# Substitutions in a minibinder against the Tn916 transposase

The target was the transposase from transposon Tn916.

Target sequence: MTQEEMKHIDPSGNHTISHLCEAWKLSMRYQVKPSTFACYATIIQKHIRPSIGTVEMEEMNNEILSEFILDRQSRGLSANTMRLILFLLKSIIRAGERRGICPAEPLDFFLPKDRGYEMKLLSQDNRRKLLSWLAGCRTNFELGLLLSLSTGIRVGELCGMKWEDVDLEEGVLHIRRTVSRIRNTDQKNTAAKTVLYIGSPKTGTSQREIPLPDFMIPRLKEKKREAGCYLLTGRTGCMEPRGVQRRFKNLLRKLRLPDVNIHALRHSFASQWIENGFDSKSLSEILGHSSVKITMDIYVHSNMSQKKVYMDQMTAV

Starting binder sequence: MSFPLELFEILYELFKDTEDEEISWLAFIYRALMRRARRRGDPELAREYAREFLENLMRYLEEEEE

The predicted pose of the binder on its target:
């Protein structure tokens, strides 16, 4: 991009954020699907241009950016909507920088309210150490963690797992419910601000069947209890996700493993799956990702038999 | 850097630490798939994964706004 090309975009030499937005839209229009482009254009028109559109790029700094973020947050936008707005703004600014139109200083894109959540993965070595310990299945809790690490199910799904959902004859796990703590919408002035929700997963595609790896079968048979009993507790009362997370962190300390969140088990499963070279469509179906349509592996024959082969290859216990 | 890959990198940095497990998971999976495609010498497949991530993220966020 030459200096003359930049002058043709804005012959007056005036480089407002609005002008950069329009240049960005022209360059982006054919790089994404029309529906995605329409969404980006709407966010630019609704959130970016009305607020900072008149700001000159050469005057753009971290004070203006911080005020923009705080203003948008004060309007009740979700954190994910805020991240999407920041994504677009950062992309627009970077496109301007490639044309030689730079902000007053390097910009630091962050959300000021964040508690600094960082997803830590289990290393392959630490995953093996954890698996080796869990293979002993000394408690219902250890069995549950082994199941989670071996199947990639969500912590709420593990908490909601009952023995009636474990089909040992067919070697299949049925994901039928989840456990979560949600805001109490009952306005009757009760003492509880949150209540325990036990019910169907959010969408129908999250209900699914997962083939059990062979090594899990004898361990499940040994711990099996009556229908209606929860897998994690061996009783009719469930363990909620906070309790699982607390016990998991205690176990990590006992084993001198890095302090990772319980969600790392699902991420570690997915990481290993991809590292093994298995198809992403089967992964998406096993993990129950309702909003995701992974289409790049459209020729993969995804069925229970192939998923079973993959599951058996994931863990050597 | 091509636009799909650049857009993905920006999105990944902004969304990797989200409390929304579905998005965090989506970002992680596509990054792993893109890295695998590059290791296999298929940079166009990596770009296609980046485009698919953009589409899936937008679909998810639109459904969340219901």
């Amino acid at each position: 991009m030459t200096q003359e090309e930049m002058k043709h975009i804005d012959p007056s030499g005036n480089h407002t954020i609005s002008h950069l937005c329009e240049a960005w839209k022209l360059s982006m229009r054919y790089q994404v699907k029309p529906s995605t482009f329409a969404c980006y254009a709407t966010i630019i028109q609704k959130h970016i241009r009305p607020s900072i559109g008149t700001v000159e790029m050469e005057e753009m700094n971290n004070e203006i950016l911080s005020e923009f973020i705080l203003d948008r947050q004060s309007r009740g936008l979700s954190a994910n909507t805020m991240r999407l707005i920041l994504f677009l703004l950062k992309s627009i600014i970077r496109a301007g920088e490639r044309r030689g139109i730079c902000p007053a200083e390097p910009l630091d894109f962050f959300l000021p309210k964040d508690r600094g959540y960082e997803m830590k993965l289990l290393s392959q070595d630490n995953r093996r150490k954890l698996l080796s310990w869990l293979a002993g299945c000394r408690t219902n809790f250890e069995l549950g963690l082994l199941l989670s690490l071996s199947t990639g199910i969500r912590v709420g799904e593990l908490c909601g797992m009952k023995w009636e959902d474990v089909d040992l004859e067919e070697g299949v796990l049925h994901i039928r419910r989840t456990v979560s703590r949600i805001r109490n919408t009952d306005q009757k002035n009760t003492a509880a601000k949150t209540v325990l929700y036990i019910g169907s997963p959010k969408t129908g595609t999250s209900q699914r069947e997962i083939p059990l790896p062979d090594f899990m079968i004898p361990r499940l048979k040994e711990k099996k209890r009556e229908a209606g009993c929860y897998l994690l507790t061996g009783r009719t009362g469930c363990m909620e996700p906070r309790g699982v997370q607390r016990r998991f962190k205690n176990l990590l300390r006992k084993l001198r493993l890095p302090d990772v969140n319980i969600h790392a088990l699902r991420h570690s499963f997915a990481s290993q799956w991809i590292e093994n070279g298995f198809d992403s469509k089967s992964l998406s179906e096993i993990l129950g990702h309702s909003s995701v349509k992974i289409t790049m592996d459209i020729y993969v024959h995804s069925n229970m038999s192939q998923k079973k082969v993959y599951m058996d290859q994931m863990t050597a216990v | 850097m091509s636009f799909p890959l650049e857009l993905f990198e920006i999105l990944y940095e902004l969304f990797k630490d989200t409390e929304d497990e579905e998005i965090s998971w989506l970002a992680f999976i596509y990054r792993a798939l893109m890295r695998r495609a590059r290791r296999r010498g298929d940079p166009e497949l990596a770009r296609e994964y980046a485009r698919e991530f953009l589409e899936n993220l937008m679909r998810y966020l639109e459904e969340e706004e219901e």

All structures and outcomes here were predicted by computer, and none was measured in an experiment.

Trial 1. The substitution M58Y, in helix 3 of the binder, left predicted binding essentially unchanged. Methionine had rested against the target's C39, Y40 and L84, whereas tyrosine kept C39 and exchanged the others for I43. The larger ring seemed to trade one patch of packing for another of similar value. The starting design remained the incumbent, the best design so far.

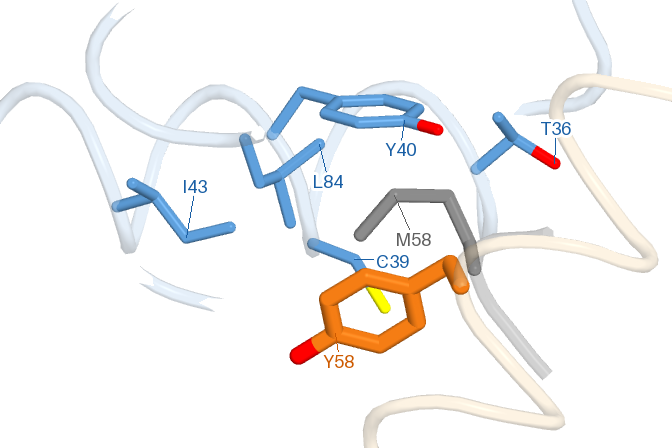
Binder substitution M58Y, with the old side chain in gray, the new one in orange, and target residues including C39, Y40, I43 and L84 in blue. In every panel, a dashed line is a polar contact in that particular model; the discussion ignores those that don't recur across predictions.

Trial 2. With Y60F, also in helix 3, the predicted effect was neutral. Tyrosine had only grazed the target's S291, and phenylalanine, which lacks the hydroxyl, settled against it. Hydrogen bonds from binder E21, W25 and E65 were lost elsewhere, perhaps offsetting the closer fit. Y60 was retained.

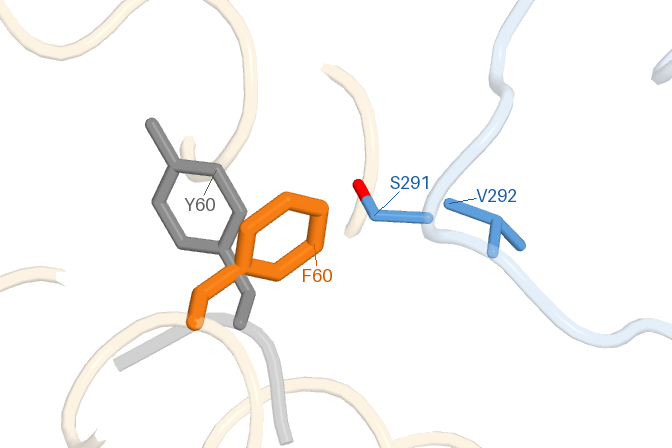
Binder substitution Y60F beside target S291 and V292.

Trial 3. The helix 1 variant I10V was predicted to bind more weakly and was set aside. Isoleucine had nestled among the target's F87, K90, S91 and R94. The variant could not be placed reliably, so its contacts are unknown, but valine is one carbon shorter and may have filled this site less well.

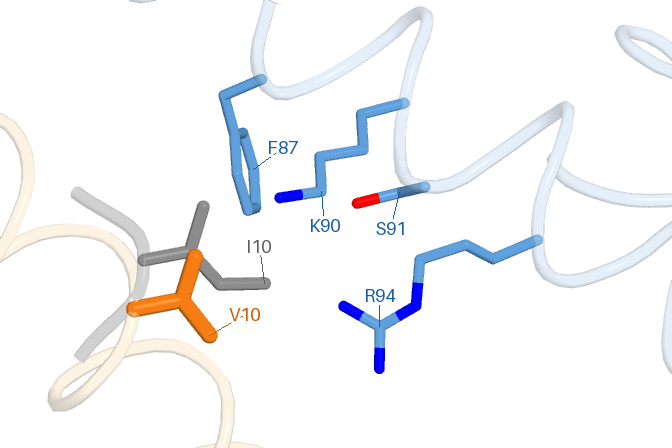
Binder substitution I10V with target F87, K90, S91 and R94.

Trial 4. Combining E6N and L14Q in helix 1 with D20R in the following loop greatly reduced predicted binding. In the incumbent, E6 formed a salt bridge with target R98, L14 lay against target L86 and F87, and D20 hydrogen-bonded to target N80. No dependable arrangement emerged for the variant, which was discarded. Removing a charge, putting an amide on a hydrophobic patch and reversing a loop charge could each have contributed.

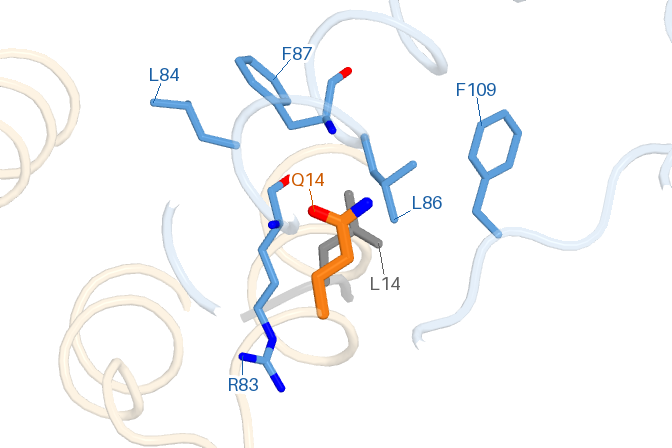
Binder substitution L14Q near target R83, L86 and F87, with the variant laid onto the earlier design's pose.

Trial 5. E52D, E55K and N56D, all in helix 3, together had a negative predicted effect and were not kept. The original E52 and N56 had hydrogen-bonded to the target backbone at T295 and K293, while E55 formed a salt bridge with target K33. The variant's placement was uncertain. Lysine facing lysine suggests repulsion, although either new aspartate might also have disturbed a backbone bond.

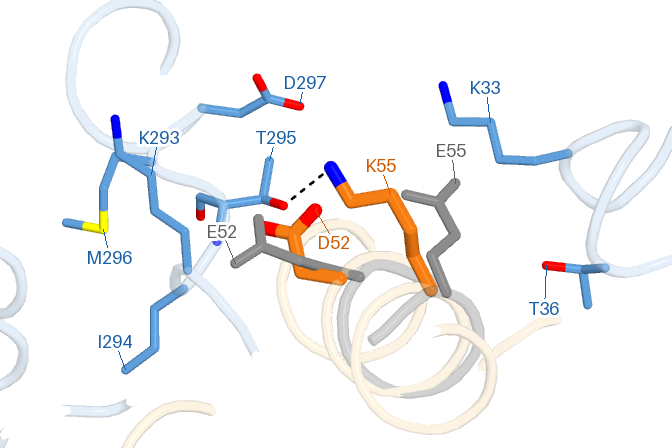
Binder substitutions E52D and E55K with target residues including K33, I294 and T295.

Trial 6. After L26F in helix 2, predicted binding was about the same, and the incumbent stood. Leucine had touched the target's V292, whereas phenylalanine found no lasting partner. Binder W25 also lost its hydrogen bond to target H289, which suggests that neither interaction was decisive.

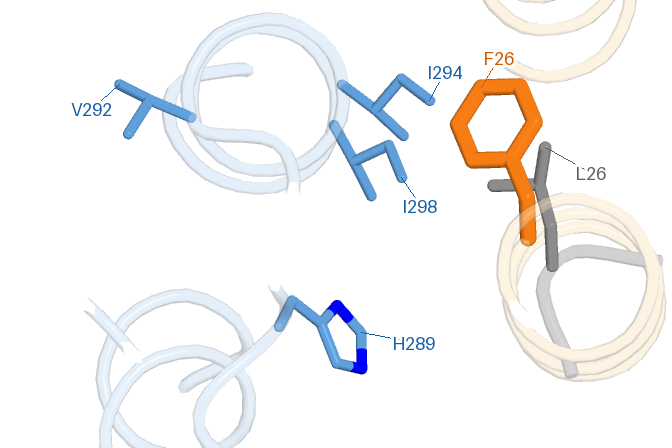
Binder substitution L26F near target H289, V292, I294 and I298.

Trial 7. E55N in helix 3 improved predicted binding, and the variant became the incumbent. Asparagine gave up the salt bridge to target K33 but lay against V32 and K33, hydrogen-bonding to the K33 backbone and to T36. Binder R51 also gained a hydrogen bond to target Q31. A short amide can both donate and accept hydrogen bonds, and this close fit was apparently worth more than the charge pair.

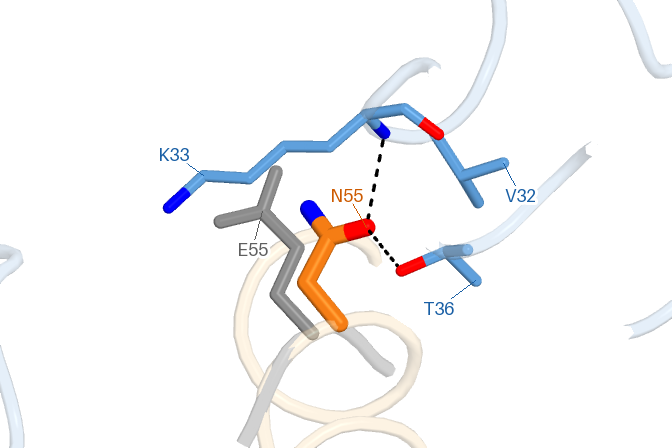
Binder substitution E55N with target V32, K33 and T36.

Trial 8. Adding M58T, about one helical turn further on, gave a design predicted to bind more tightly. Methionine had contacted the target's T36, C39, Y40 and L84. Threonine no longer reached L84, but it kept the rest and added a hydrogen bond to Y40. Since tyrosine had brought no gain here, the benefit probably lay in holding a hydroxyl close to the helix. The new incumbent carried both N55 and T58.

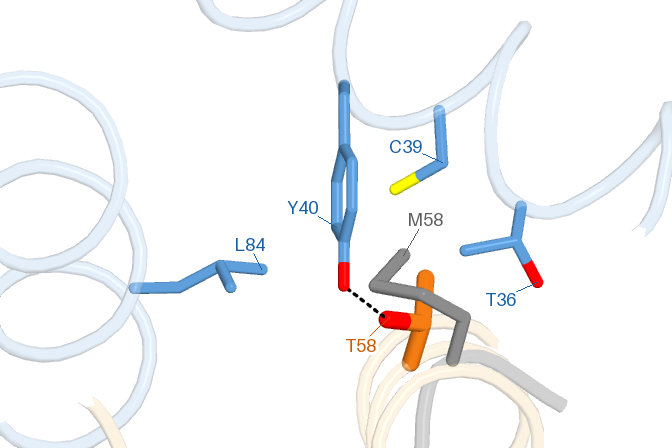
Binder substitution M58T with target T36, C39, Y40 and L84.

Trial 9. F15Y in helix 1, together with Y49F and L54Y in helix 3, reduced predicted binding. F15 had fitted against the target's N80, R83 and L84, and tyrosine added backbone hydrogen bonds to N80 and L84 while losing the L84 packing. F49 only brushed target M296, on which Y49 had rested. Y54 kept leucine's contact with target V32 and bonded to the Q31 backbone, but binder R51 lost its bond to Q31 and N55 its packing against V32. The new hydrogen bonds apparently did not repay these losses, and the set was dropped.

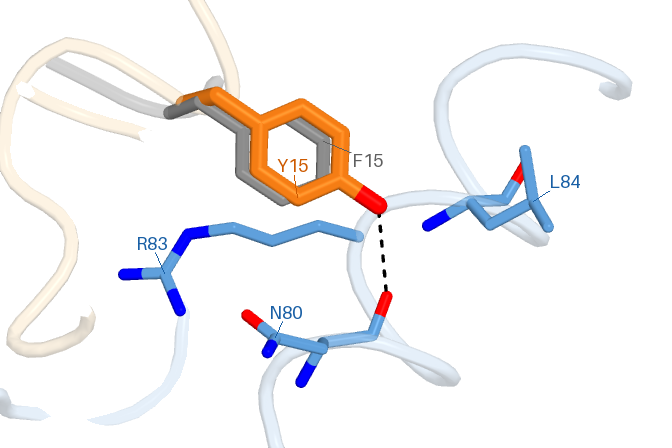
Binder substitution F15Y beside target N80, R83 and L84.

Trial 10. For D17L, in the loop between helices 1 and 2, the predicted effect was strongly negative. Aspartate had made only glancing contact with target R83, R115, G116 and Y117, and the variant had no trustworthy pose, so the contacts do not explain so large a loss. A negative charge near the arginines, or aspartate's influence on loop shape, may have mattered. D17 stayed.

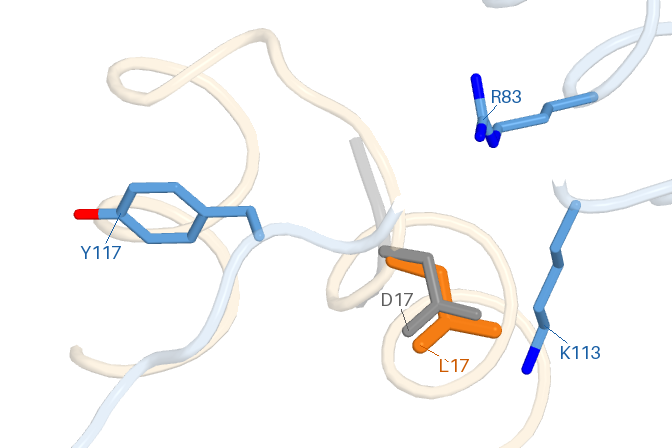
Binder substitution D17L near target R83, K113 and Y117, with the variant superimposed on the earlier design's pose.

Trial 11. L14F in helix 1, with E48R and L61I in helix 3, had a positive predicted effect. Phenylalanine preserved the backbone hydrogen bond to target R83 and the packing against L86 and F87, and it also reached K90, F109 and L111. R48 lost glutamate's contact with target M296, while I61 touched target N80 and L84 as leucine had. Fuller coverage of a largely hydrophobic patch by F14 is a plausible explanation, but no substitution was tested alone. All three passed into the incumbent.

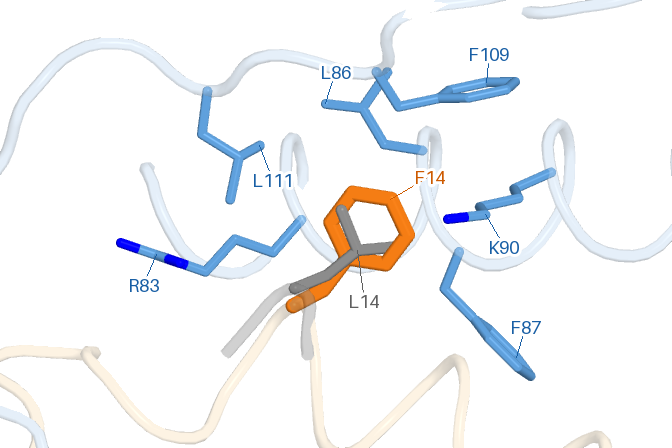
Binder substitution L14F with target R83, L86, F87, K90, F109 and L111.

Trial 12. The loop variant T18D was predicted to bind far more weakly and was rejected. Threonine had only skimmed the target's N80, R83, D114, G116 and Y117, and the variant could not be positioned with confidence. A carboxylate might have been repelled by target D114 or reshaped the loop, but such light contacts leave the cause open.

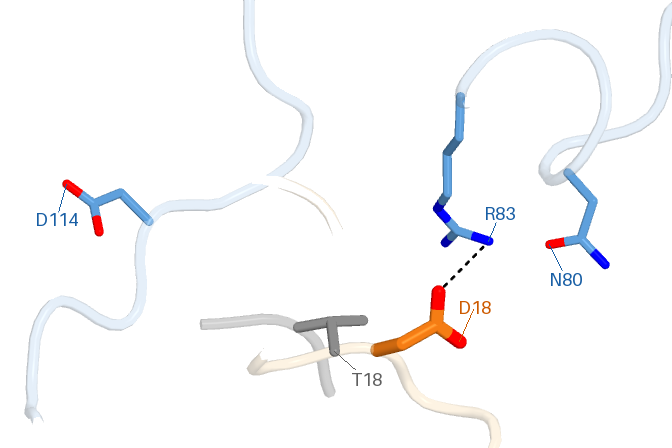
Binder substitution T18D near target N80, R83 and D114.

Trial 13. D42E, in the loop before helix 3, was combined with L54Y and N55L, and predicted binding was sharply reduced. Position 42 had no steady partner before or after, and position 54 stayed against target V32. Leucine at 55 still touched target K33 but could not make asparagine's hydrogen bonds to K33 and T36, and binder T58 lost its bond to target Y40. Disruption of this polar network was a likely contributor, though L54Y, also present in trial 9, may have shared in the effect. The incumbent was kept.

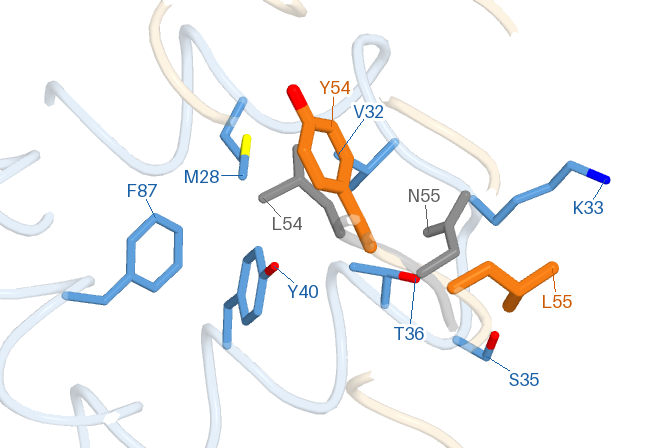
Binder substitutions N55L and L54Y with target residues including V32, K33, T36 and Y40.

Trial 14. A variant carrying F15K in helix 1, E21D in helix 2 and D42N in the second loop was predicted to bind much more weakly. It yielded no reliable complex and was not carried forward. In the incumbent, E21 scarcely reached target H263 and D42 had no stable contact, whereas F15 sat against target N80, R83 and L84. Exchanging that ring for a charged chain is therefore the natural suspect, although it was not isolated.

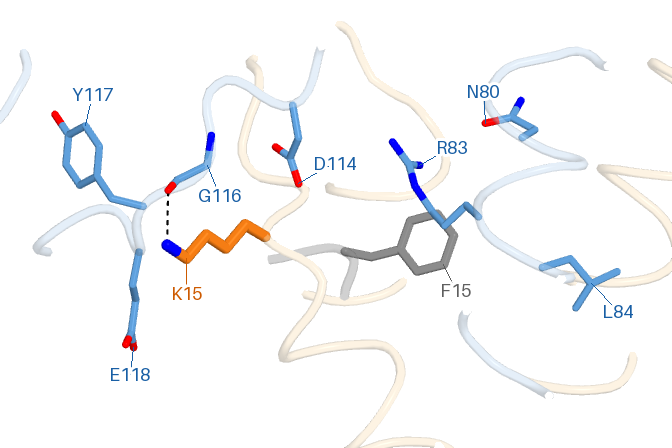
Binder substitution F15K with target residues including N80, R83 and L84.

Trial 15. T18S left predicted binding effectively unchanged, so threonine was retained. Of threonine's faint contacts, serine kept only that with target N80. Elsewhere, binder D20 lost its hydrogen bond to N80, and binder R39 gained a salt bridge with target E275. Read alongside T18D, this suggests that the loop could spare a methyl group here much more easily than it could accept a negative charge.

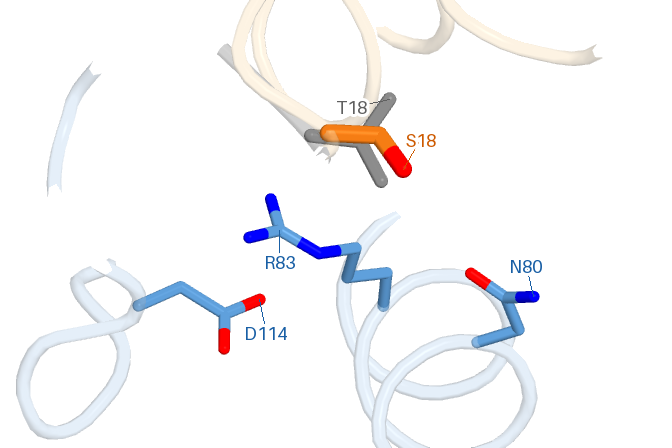
Binder substitution T18S near target N80, R83 and D114.

Trial 16. Y30E in helix 2 made no appreciable difference to predicted binding and was not adopted. Tyrosine had lightly touched the target's K293 and I294, and glutamate just reached I294. Tolerance of so different a side chain is consistent with a position on the rim of the interface.

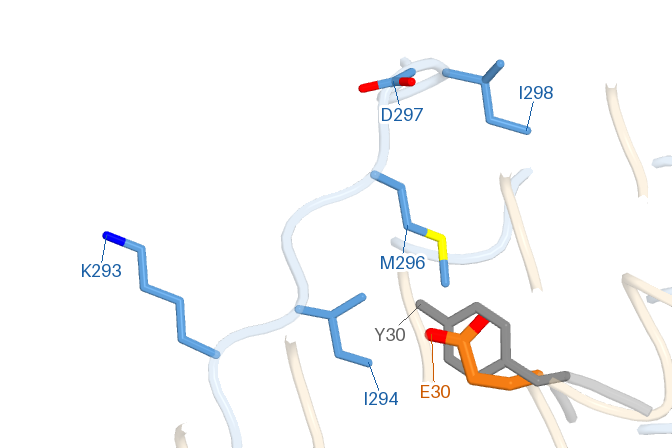
Binder substitution Y30E near target residues including K293 and I294.

The best design overall came from trial 11. It carried L14F, E48R, E55N, M58T and L61I, had a confidently modelled interface, and was predicted to bind far more tightly than the starting design.

Final binder sequence: MSFPLELFEILYEFFKDTEDEEISWLAFIYRALMRRARRRGDPELARRYAREFLNNLTRYIEEEEE

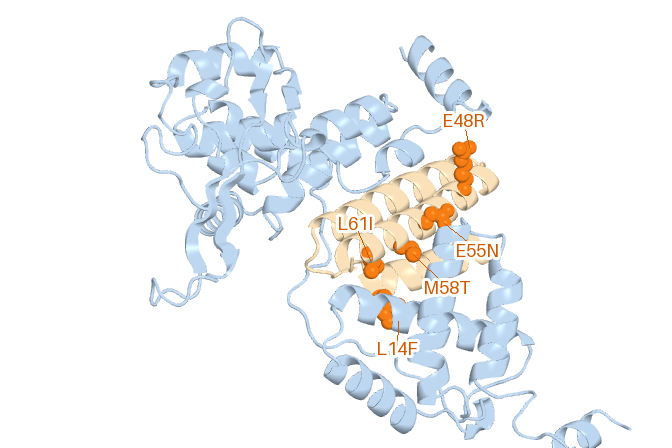
The whole final complex, with the target in pale blue, the binder in pale orange and the side chains that differ from the start as orange spheres.

Against this target, the predictions favor a substantial hydrophobic face on binder helix 1. Isoleucine at 10 and phenylalanines at 14 and 15 covered the target helix around L84, L86 and F87, flanked by E6 pairing with target R94 and R98. On helix 3 they favor short, neutral polar side chains, with asparagine at 55 and threonine at 58 hydrogen-bonding to the target's K33 backbone, T36 and Y40. On helix 2, the aromatic W25 and F28 lay around target H267, though neither was varied.

The predictions also favor keeping aspartate at loop position 17 and a small hydroxyl side chain at 18, while binder positions 26, 30 and 60 tolerated the substitutions tried. They argue directly against valine at 10, leucine at 17 and aspartate at 18. Less certainly, because the evidence came from combined substitutions, they argue against polar groups at 14 or 15, tyrosine at 54, and lysine or leucine at 55.